Design review of a nanobody against a Clostridium DUF5643 domain-containing protein

Target, a DUF5643 domain-containing protein from Clostridium: MLKIDTKEIKLNNSFTLENGEKIILEKYTSNALGQNIFCRVENYNKNESYDIALRGTDDLGNKVGFFMKRSSKDSMVLRYSNIDRNLDENAKELILTPYAVKFPEQGGKLSNDFEQVGEEFKISLE

Starting nanobody, numbered sequentially along the chain: QVQLVESGGGSVQPGESLRLSCQASGRISSFLSVAWYRQAPGKQRELVARIFSDGETYYGDSAWGRFTISRDNTRNTVYLQMTSLNVEDTAVYYCNGYEPDGPGSGWSDSYWGRGTQVTVSS

The predicted pose of the binder on its target:
């Protein structure tokens, strides 16, 4: 098969980082290779970099998270965190909140440094 | 607890190659992904390459076609093979890893190394 069957859902949420960059979520995709959220970036700020996560649950109560797969000055992709568990195929809704933390100047662990940067939102998976 | 340590940086001339290593003190196979980022003076830190736990890789625009990321689970190491280096590749290169949910945090953790300097000059 030259193409993978991909479910696409248009998104309309955004949040703004402390450095002024605006992250606009444009679509969610799901296929055999996994789930991704594609974002556009406005007001790019070359002086500060952020790590970004979306955290929450599905409508069945399962934990759901997305982490940064890639970023550039005008786009970003967040990938579903699937090492322990695939997204439940019976899930009909994702309930997510955006978090961010600045990239560290020194090395280290950032686990509890993520801070909420936007409102909770929902993605209907139908 | 878990530490990521970069090595392999140095000074080279344009057109030469370098291989960077990122060694984990814990099990590198437990990470959701391991990535190389780089930061030149006065610029935002940018993604160079990422390798996921399932072996999928991604390359940023600056690295595509010239760099190869790979993982050796037995050596607990992720490599960045850089070829055809030019002056725009001068930067500190950082290793980043996302570890899966632990019992304490409940969420994936982000870890960063201290970086290794790559300098490309004629």
């Amino acid at each position: 098969m030259l193409k993978i069957d991909t479910k696409e859902i248009k998104l309309n949420n955004s949040f703004t980082l402390e450095n002024g960059e605006k992250i606009i979520l444009e679509k969610y995709t799901s296929n055999a290779l996994g789930q991704n959220i594609f974002c556009r970036v406005e007001n790019y700020n070359k002086n500060e970099s952020y790590d970004i996560a979306l955290r929450g649950t599905d409508d069945l109560g399962n934990k759901v998270g997305f982490f940064m797969k890639r970023s550039s000055k005008d786009s970003m992709v967040l990938r579903y965190s699937n090492i322990d568990r695939n997204l439940d195929e019976n899930a009909k809704e994702l309930i997510l909140t955006p978090y961010a933390v600045k990239f560290p100047e020194q090395g280290g662990k950032l686990s509890n440094d993520f801070e909420q940067v936007g409102e909770e939102f929902k993605i209907s998976l139908e | 607890q878990v530490q990521l340590v970069e090595s392999g940086g140095g000074s080279v001339q344009p057109g030469e190659s370098l291989r960077l290593s990122c060694q984990a003190s814990g099990r590198i196979s437990s990470f959701l992904s391991v990535a190389w980022y780089r930061q030149a003076p006065g610029k935002q830190r940018e993604l160079v390459a990422r390798i996921f736990s399932d072996g999928e890789t991604y390359y940023g625009d600056s690295a595509w076609g010239r760099f190869t990321i790979s993982r050796d689970n037995t050596r607990n190491t992720v490599y960045l093979q850089m070829t055809s280096l030019n002056v725009e590749d001068t930067a500190v290169y950082y290793c980043n890893g996302y570890e899966p949910d632990g019992p304490g945090s409940g969420w994936s953790d982000s870890y960063w190394g201290r970086g290794t300097q790559v300098t490309v000059s004629s």

All structures and binding outcomes here are computed predictions, not laboratory measurements.

Round 1. The substitution is Asp101→Glu, in the binder's CDR3. Predicted outcome: essentially no change in affinity. Aspartate packs against target Lys63 and forms a salt bridge with it, whereas the longer glutamate finds no steady partner. Binder Tyr98 meanwhile gains contact with target Asp51, so the bridge may be dispensable or its loss offset. The starting design remains the baseline.

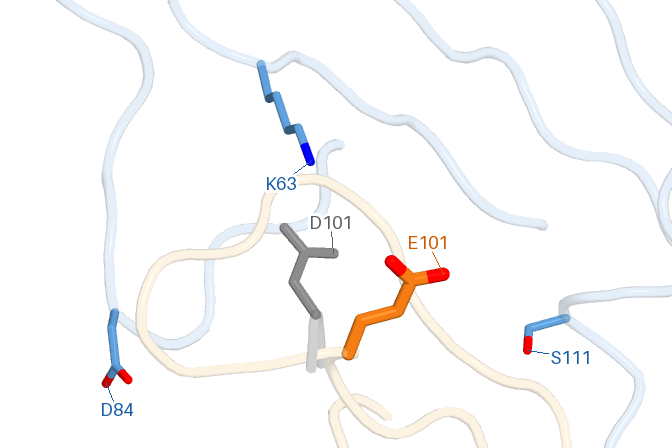
Asp101→Glu near target Lys63, Asp84 and Ser111, with the old side chain gray, the new one orange and target residues blue. The close-ups each come from a single predicted structure, whose polar contacts are dashed; the text goes by what most predictions agree on, which may be fewer bonds.

Round 2. The binder takes Phe52→Glu and Ser53→Phe in CDR2 with Tyr98→Phe in CDR3, and its predicted affinity falls. In the baseline, Phe52 lies against target Phe67, Lys69 and Arg79, Ser53 against target Ile83, and Tyr98 against target Phe67. Replacing a ring with a charge beside that phenylalanine may be costly, but the variant cannot be placed reliably and no substitution is isolated. None is kept.

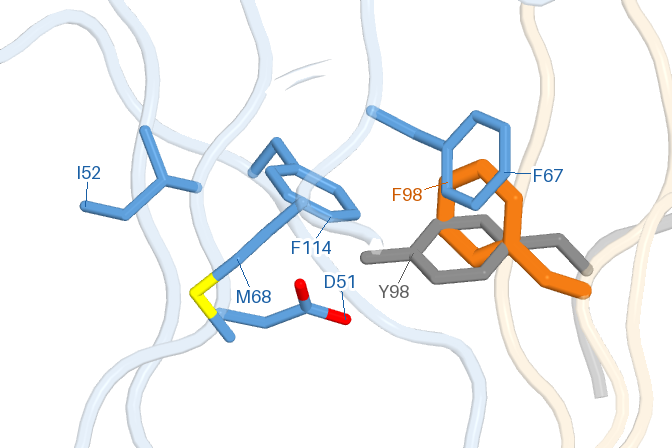
Tyr98→Phe with target Asp51, Phe67 and Phe114.

Round 3. The Tyr58→Met variant, altered in CDR2, is predicted to bind far more weakly than the baseline. Tyrosine rests against target Arg70, while the methionine variant has no dependable binding position. A flexible thioether probably replaces a hydroxyl-bearing ring poorly beside arginine. Tyr58 stays.

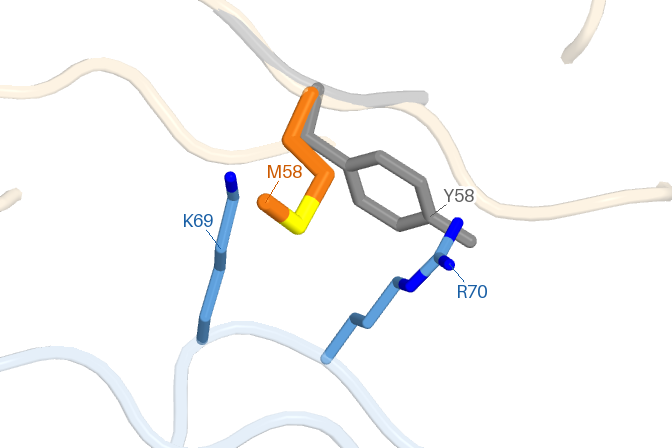
Tyr58→Met overlaid on the baseline pose, beside target Lys69 and Arg70.

Round 4. In silico, Trp107→Asp in CDR3 should lower affinity sharply. The indole covers target Arg55, Gly56 and Lys63. An acid might seem suited to those basic neighbours, but no convincing complex emerges, suggesting that broad packing matters more here than complementary charge. Trp107 is retained.

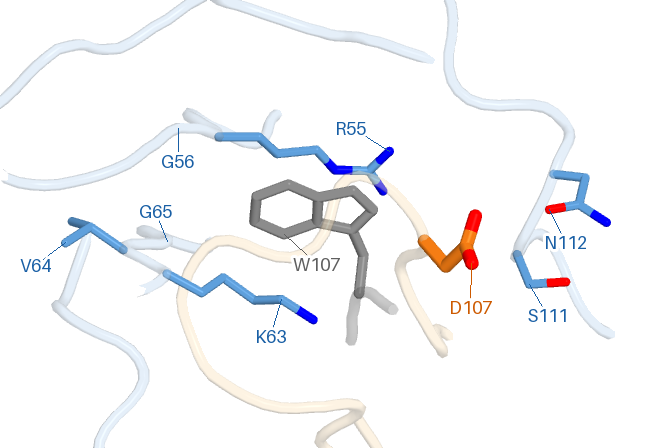
Trp107→Asp overlaid on the baseline pose, near target Arg55, Gly56 and Lys63.

Round 5. The substitutions are Glu56→Gly in CDR2 with Asp101→Glu and Gly106→Pro in CDR3. Predicted outcome: loss of affinity. Baseline Glu56 forms salt bridges with target Lys69 and Arg79, while Asp101 and the Gly106 backbone engage target Lys63. Removing the CDR2 carboxylate is a plausible cause, although the variant's placement is uncertain and the effects are entangled. The baseline stands.

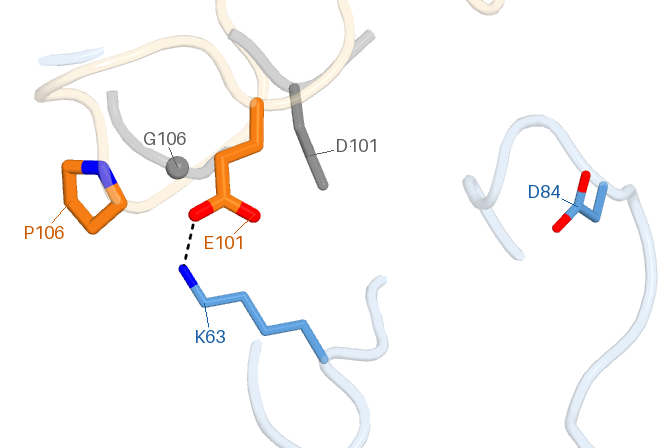
Asp101→Glu and Gly106→Pro with target Lys63 and Asp84.

Round 6. With Ser33→Asp in CDR1, Tyr58→His in CDR2 and Trp107→Met in CDR3, the binder's modelled affinity falls steeply. The original residues meet target Phe67, Arg70 and the patch around Arg55, respectively. The variant has no trustworthy pose. Smaller replacements for the aromatics and a charge beside target Phe67 could each contribute, and the set is discarded.

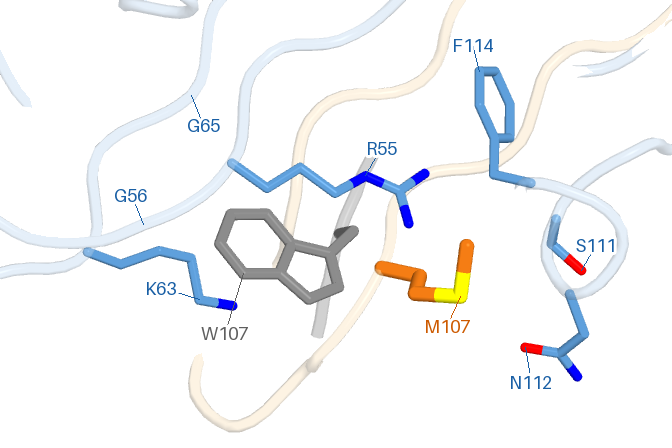
Trp107→Met overlaid on the baseline pose, near target Arg55, Gly56 and Lys63.

Round 7. The variant combining Asp54→Arg in CDR2 with Tyr98→Trp and Ser110→Ile in CDR3 is expected to bind far less well than the baseline. Its geometry is unresolved, but the old contacts suggest reasons. Arginine reverses a charge paired with target Arg79, tryptophan adds bulk against target Phe67, and isoleucine lacks the hydroxyl that bonds to target Asp51. None carries forward.

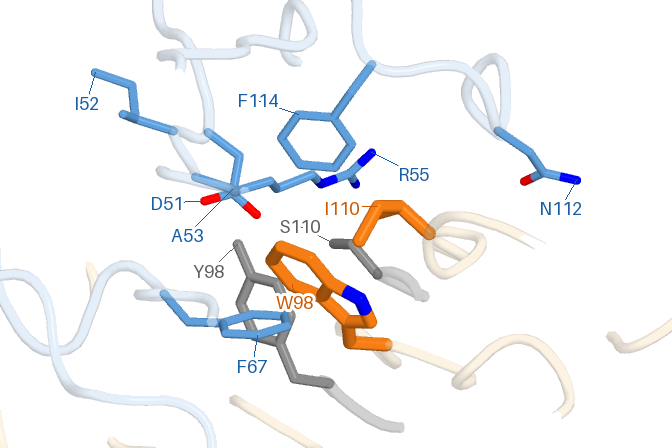
Ser110→Ile and Tyr98→Trp with target Asp51, Phe67 and Phe114.

Round 8. By computation, Ser33→Trp in CDR1 with Arg50→Asp and Tyr58→Glu in CDR2 should greatly lower affinity. Baseline Arg50 lies along target Lys69 and hydrogen-bonds to its backbone, a role aspartate is unlikely to fill. The ring against target Arg70 also goes, and tryptophan may crowd target Phe67 where serine fits. Without a credible pose these remain guesses, and the baseline is unchanged.

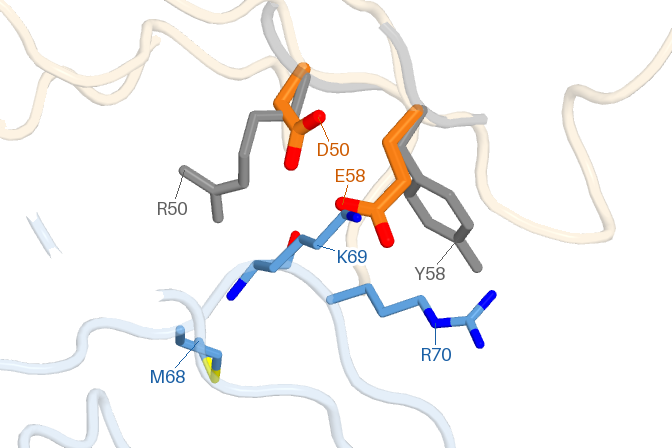
Tyr58→Glu and Arg50→Asp overlaid on the baseline pose, beside target Met68, Lys69 and Arg70.

Round 9. The substitution is Leu32→Phe, in CDR1. Predicted outcome: about the same affinity. Phenylalanine preserves leucine's packing with target Phe67 and Ile83 but loses target Ser81. Elsewhere, binder Trp107 reaches target Val64 and binder Asp109 hydrogen-bonds to target Ser111, without evident net benefit. Either hydrophobic side chain seems adequate, and Leu32 stays.

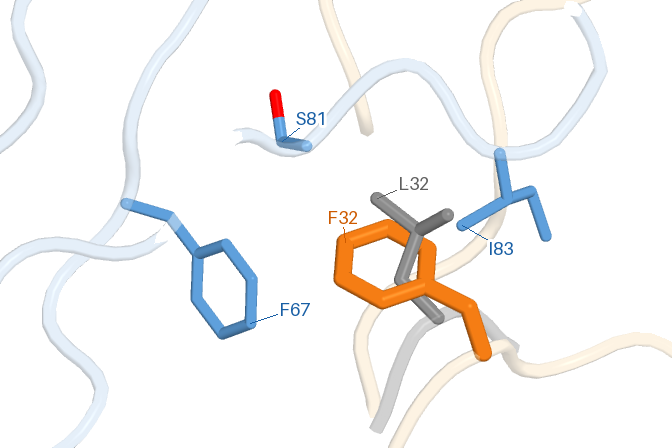
Leu32→Phe with target Phe67, Ser81 and Ile83.

Round 10. The binder is modified through Phe52→Ala in CDR2, and its predicted affinity drops heavily. A methyl group cannot span target Phe67, Lys69 and Arg79 as the ring does, and the variant has no well-defined position on the target. This baseline apparently depends on that packing, and it keeps Phe52.

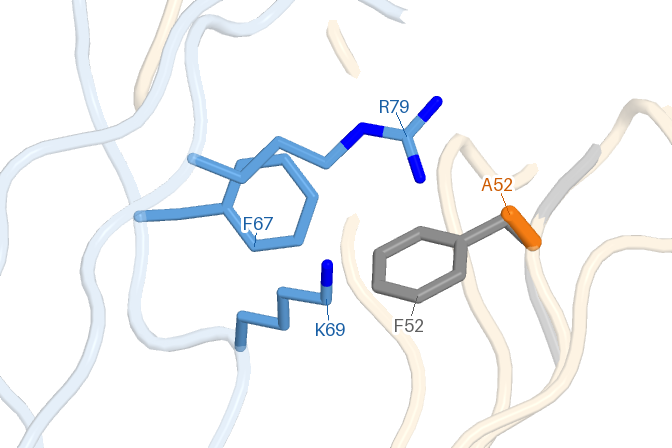
Phe52→Ala overlaid on the baseline pose, near target Phe67, Lys69 and Arg79.

Round 11. The variant with Ser33→Ala in CDR1, Asp54→Tyr in CDR2 and Gly106→Thr in CDR3 falls far short of the baseline in predicted binding. It alters a contact with target Phe67, removes an acid paired with target Arg79, and adds a branched residue where the backbone bonds to target Lys63. No reliable complex is available to distinguish these possible causes. All are dropped.

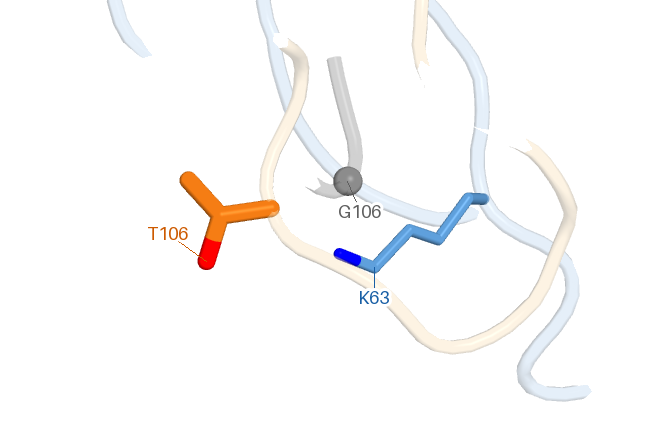
Gly106→Thr beside target Lys63.

Round 12. In silico, Gly106→Pro alone should raise affinity greatly. Glycine offers a backbone hydrogen bond to target Lys63. Proline instead nestles against target Lys63 and Val64, and its backbone bonds to target Ser81. Other CDR3 residues engage too: Trp107 bonds to the backbone of target Val64, Tyr98 meets target Asp51, and Ser110 meets target Phe114. The ring probably supplies nonpolar surface while holding the loop in a useful shape, which suggests that the loss in round 5 involves the accompanying substitutions. This variant becomes the baseline.

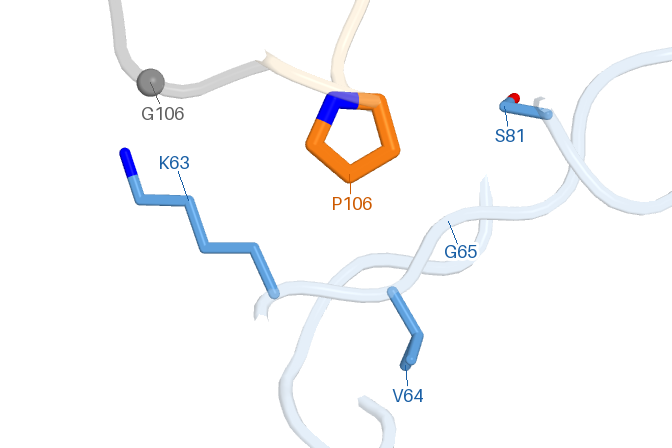
Gly106→Pro with the earlier binder overlaid on the new pose, near target Lys63, Val64 and Ser81.

Round 13. The substitution is Phe52→Ala, now on the Pro106 baseline. Predicted outcome: a large loss of affinity. The baseline's ring still lies against target Phe67, Lys69 and Arg79, and without it the binder again cannot be placed with confidence. Proline apparently does not compensate, and the baseline holds.

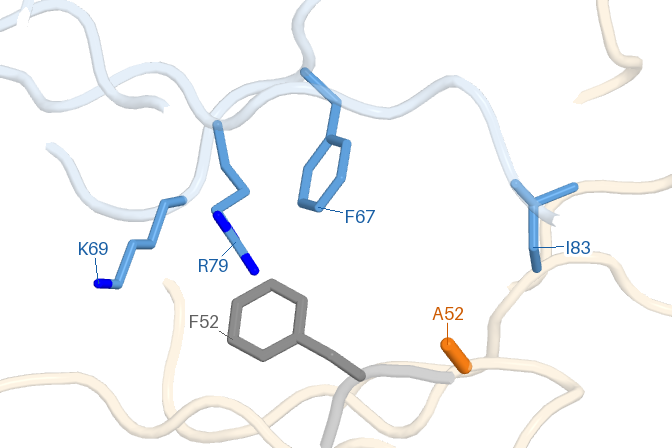
Phe52→Ala with target Phe67, Lys69, Arg79 and Ile83.

Round 14. The binder takes Phe52→Ala together with Asp101→Glu and Ser108→Phe in CDR3, and its predicted affinity rises. Ala52 only grazes target Phe67 and Arg79. Phe108 keeps serine's backbone bond to target Arg55 and adds packing with target Ala53, Phe67 and Phe114. Glu101 forms a salt bridge with target Arg55, whereas this baseline's Asp101 has no stable partner. Binder Tyr58 gains packing with target Lys69 and a hydrogen bond to target Arg79, and framework Tyr94 reaches target Gly107. In exchange, binder Leu32 leaves target Phe67, Glu56 loses its bridge to target Lys69, and Pro106 loses its bond to target Ser81. The new ring may take over the hydrophobic role of Phe52, but its contribution is not isolated. All three substitutions enter the baseline.

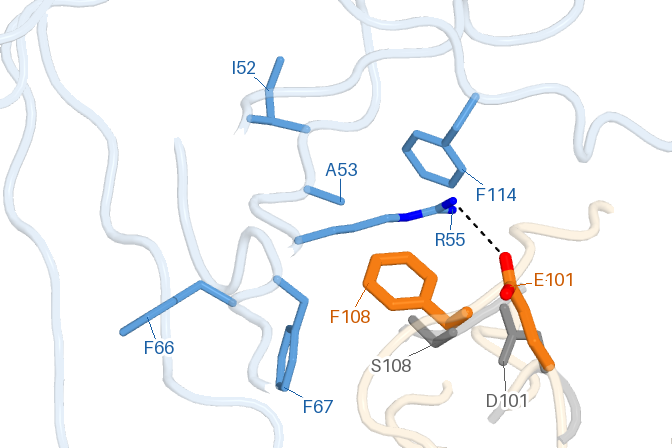
Ser108→Phe and Asp101→Glu with target Ala53, Arg55, Phe67 and Phe114.

Round 15. The variant with Phe31→Asn and Leu32→Ala in CDR1 and Tyr111→Gln in CDR3 is predicted to trail the baseline by a wide margin. Phe31 merely brushes target Ile83, but Leu32 sits against target Ser81 and Ile83, and Tyr111 covers target Leu110 and Asn112, hydrogen-bonding to the latter. Lost nonpolar surface is a likely explanation, though the new arrangement is uncertain. The set is rejected.

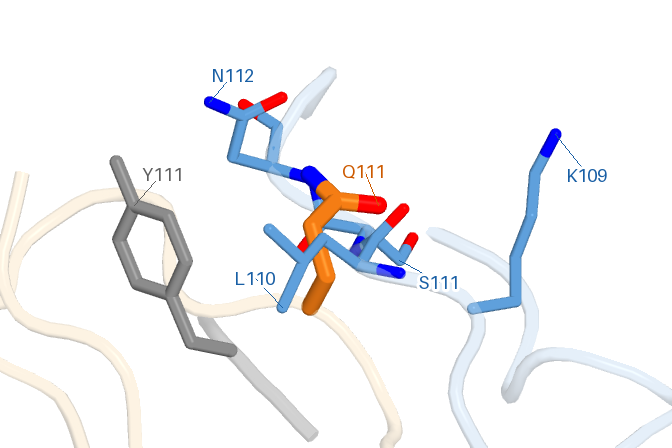
Tyr111→Gln overlaid on the baseline pose, near target Leu110 and Asn112.

Round 16. As modelled, Ser30→Asp in CDR1 with Tyr98→Val and Tyr111→Glu in CDR3 should weaken binding severely. Ser30 hardly reaches target Ile83. Tyr98, however, hydrogen-bonds to target Asp51 and packs with target Phe67, and Tyr111 engages target Leu110 and Asn112. The missing tyrosines are the likelier cause, although the variant yields no firm pose to check. The baseline is retained.

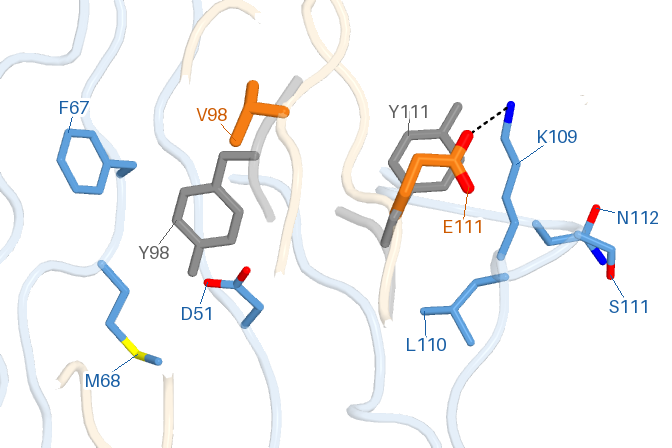
Tyr111→Glu and Tyr98→Val with target Asp51, Phe67, Leu110 and Asn112.

Round 17. The substitution is Ser110→Lys, in CDR3. Predicted outcome: a large loss of affinity. Serine hydrogen-bonds to target Asp51 while tucked against target Phe114. Lysine could in principle pair with the acid, yet no convincing complex results, suggesting too little room for a long, charged side chain. Ser110 stays.

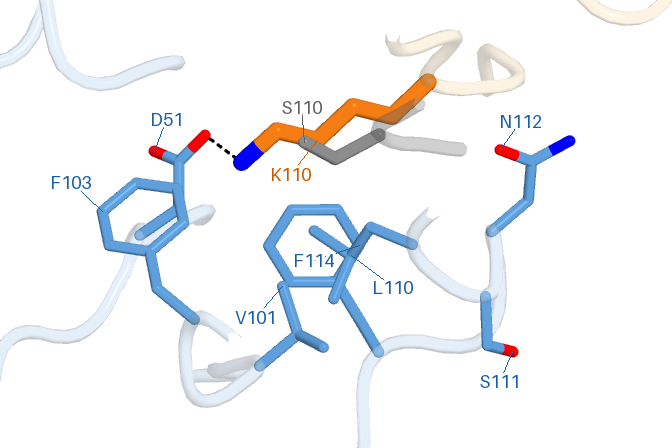
Ser110→Lys with target Asp51, Phe103 and Phe114.

The best design is that of round 14, carrying Phe52→Ala, Asp101→Glu, Gly106→Pro and Ser108→Phe. Its interface is modelled with confidence, and it is predicted to bind far better than the start.

Final sequence: QVQLVESGGGSVQPGESLRLSCQASGRISSFLSVAWYRQAPGKQRELVARIASDGETYYGDSAWGRFTISRDNTRNTVYLQMTSLNVEDTAVYYCNGYEPEGPGSPWFDSYWGRGTQVTVSS

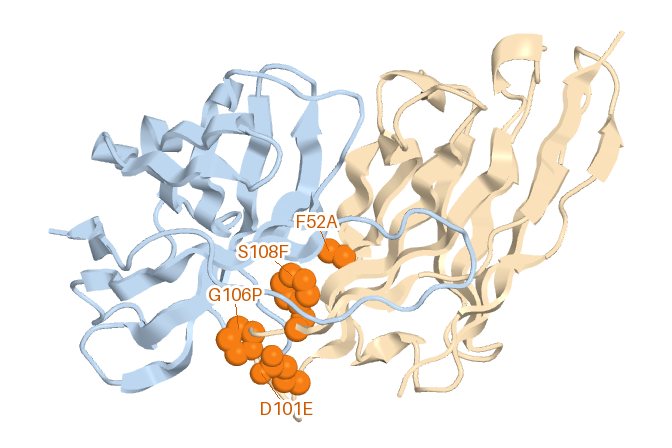
The whole final complex, with the target pale blue, the binder pale orange and side chains that differ from the start as orange spheres.

The predictions favor a CDR3 that packs broadly across the target's strands. Proline at binder position 106, against target Lys63 and Val64, is the only gain traced to a single substitution. Single substitutions also support a large aromatic at 107, over target Arg55, and a small hydrogen-bonding residue at 110, beside target Asp51. Support for binder Phe108, Glu101, Tyr98 and Tyr111 comes only from contacts and combined substitutions.

Elsewhere in the binder, they favor tyrosine at 58 and accept leucine or phenylalanine at 32. Less directly, they support acids at 54 and 56 facing target Arg79, and arginine at 50 reaching the backbone of target Lys69. Framework Tyr37, Arg45 and Trp112 gather around target Phe103 but are untested.

The substitutions to avoid are methionine at binder position 58, aspartate at 107 and lysine at 110. The last two show that a nearby opposite charge is not enough to justify a charged residue. Alanine at 52 is also disfavored alone, and is tolerated only alongside Glu101 and Phe108, where another ring covers target Phe67.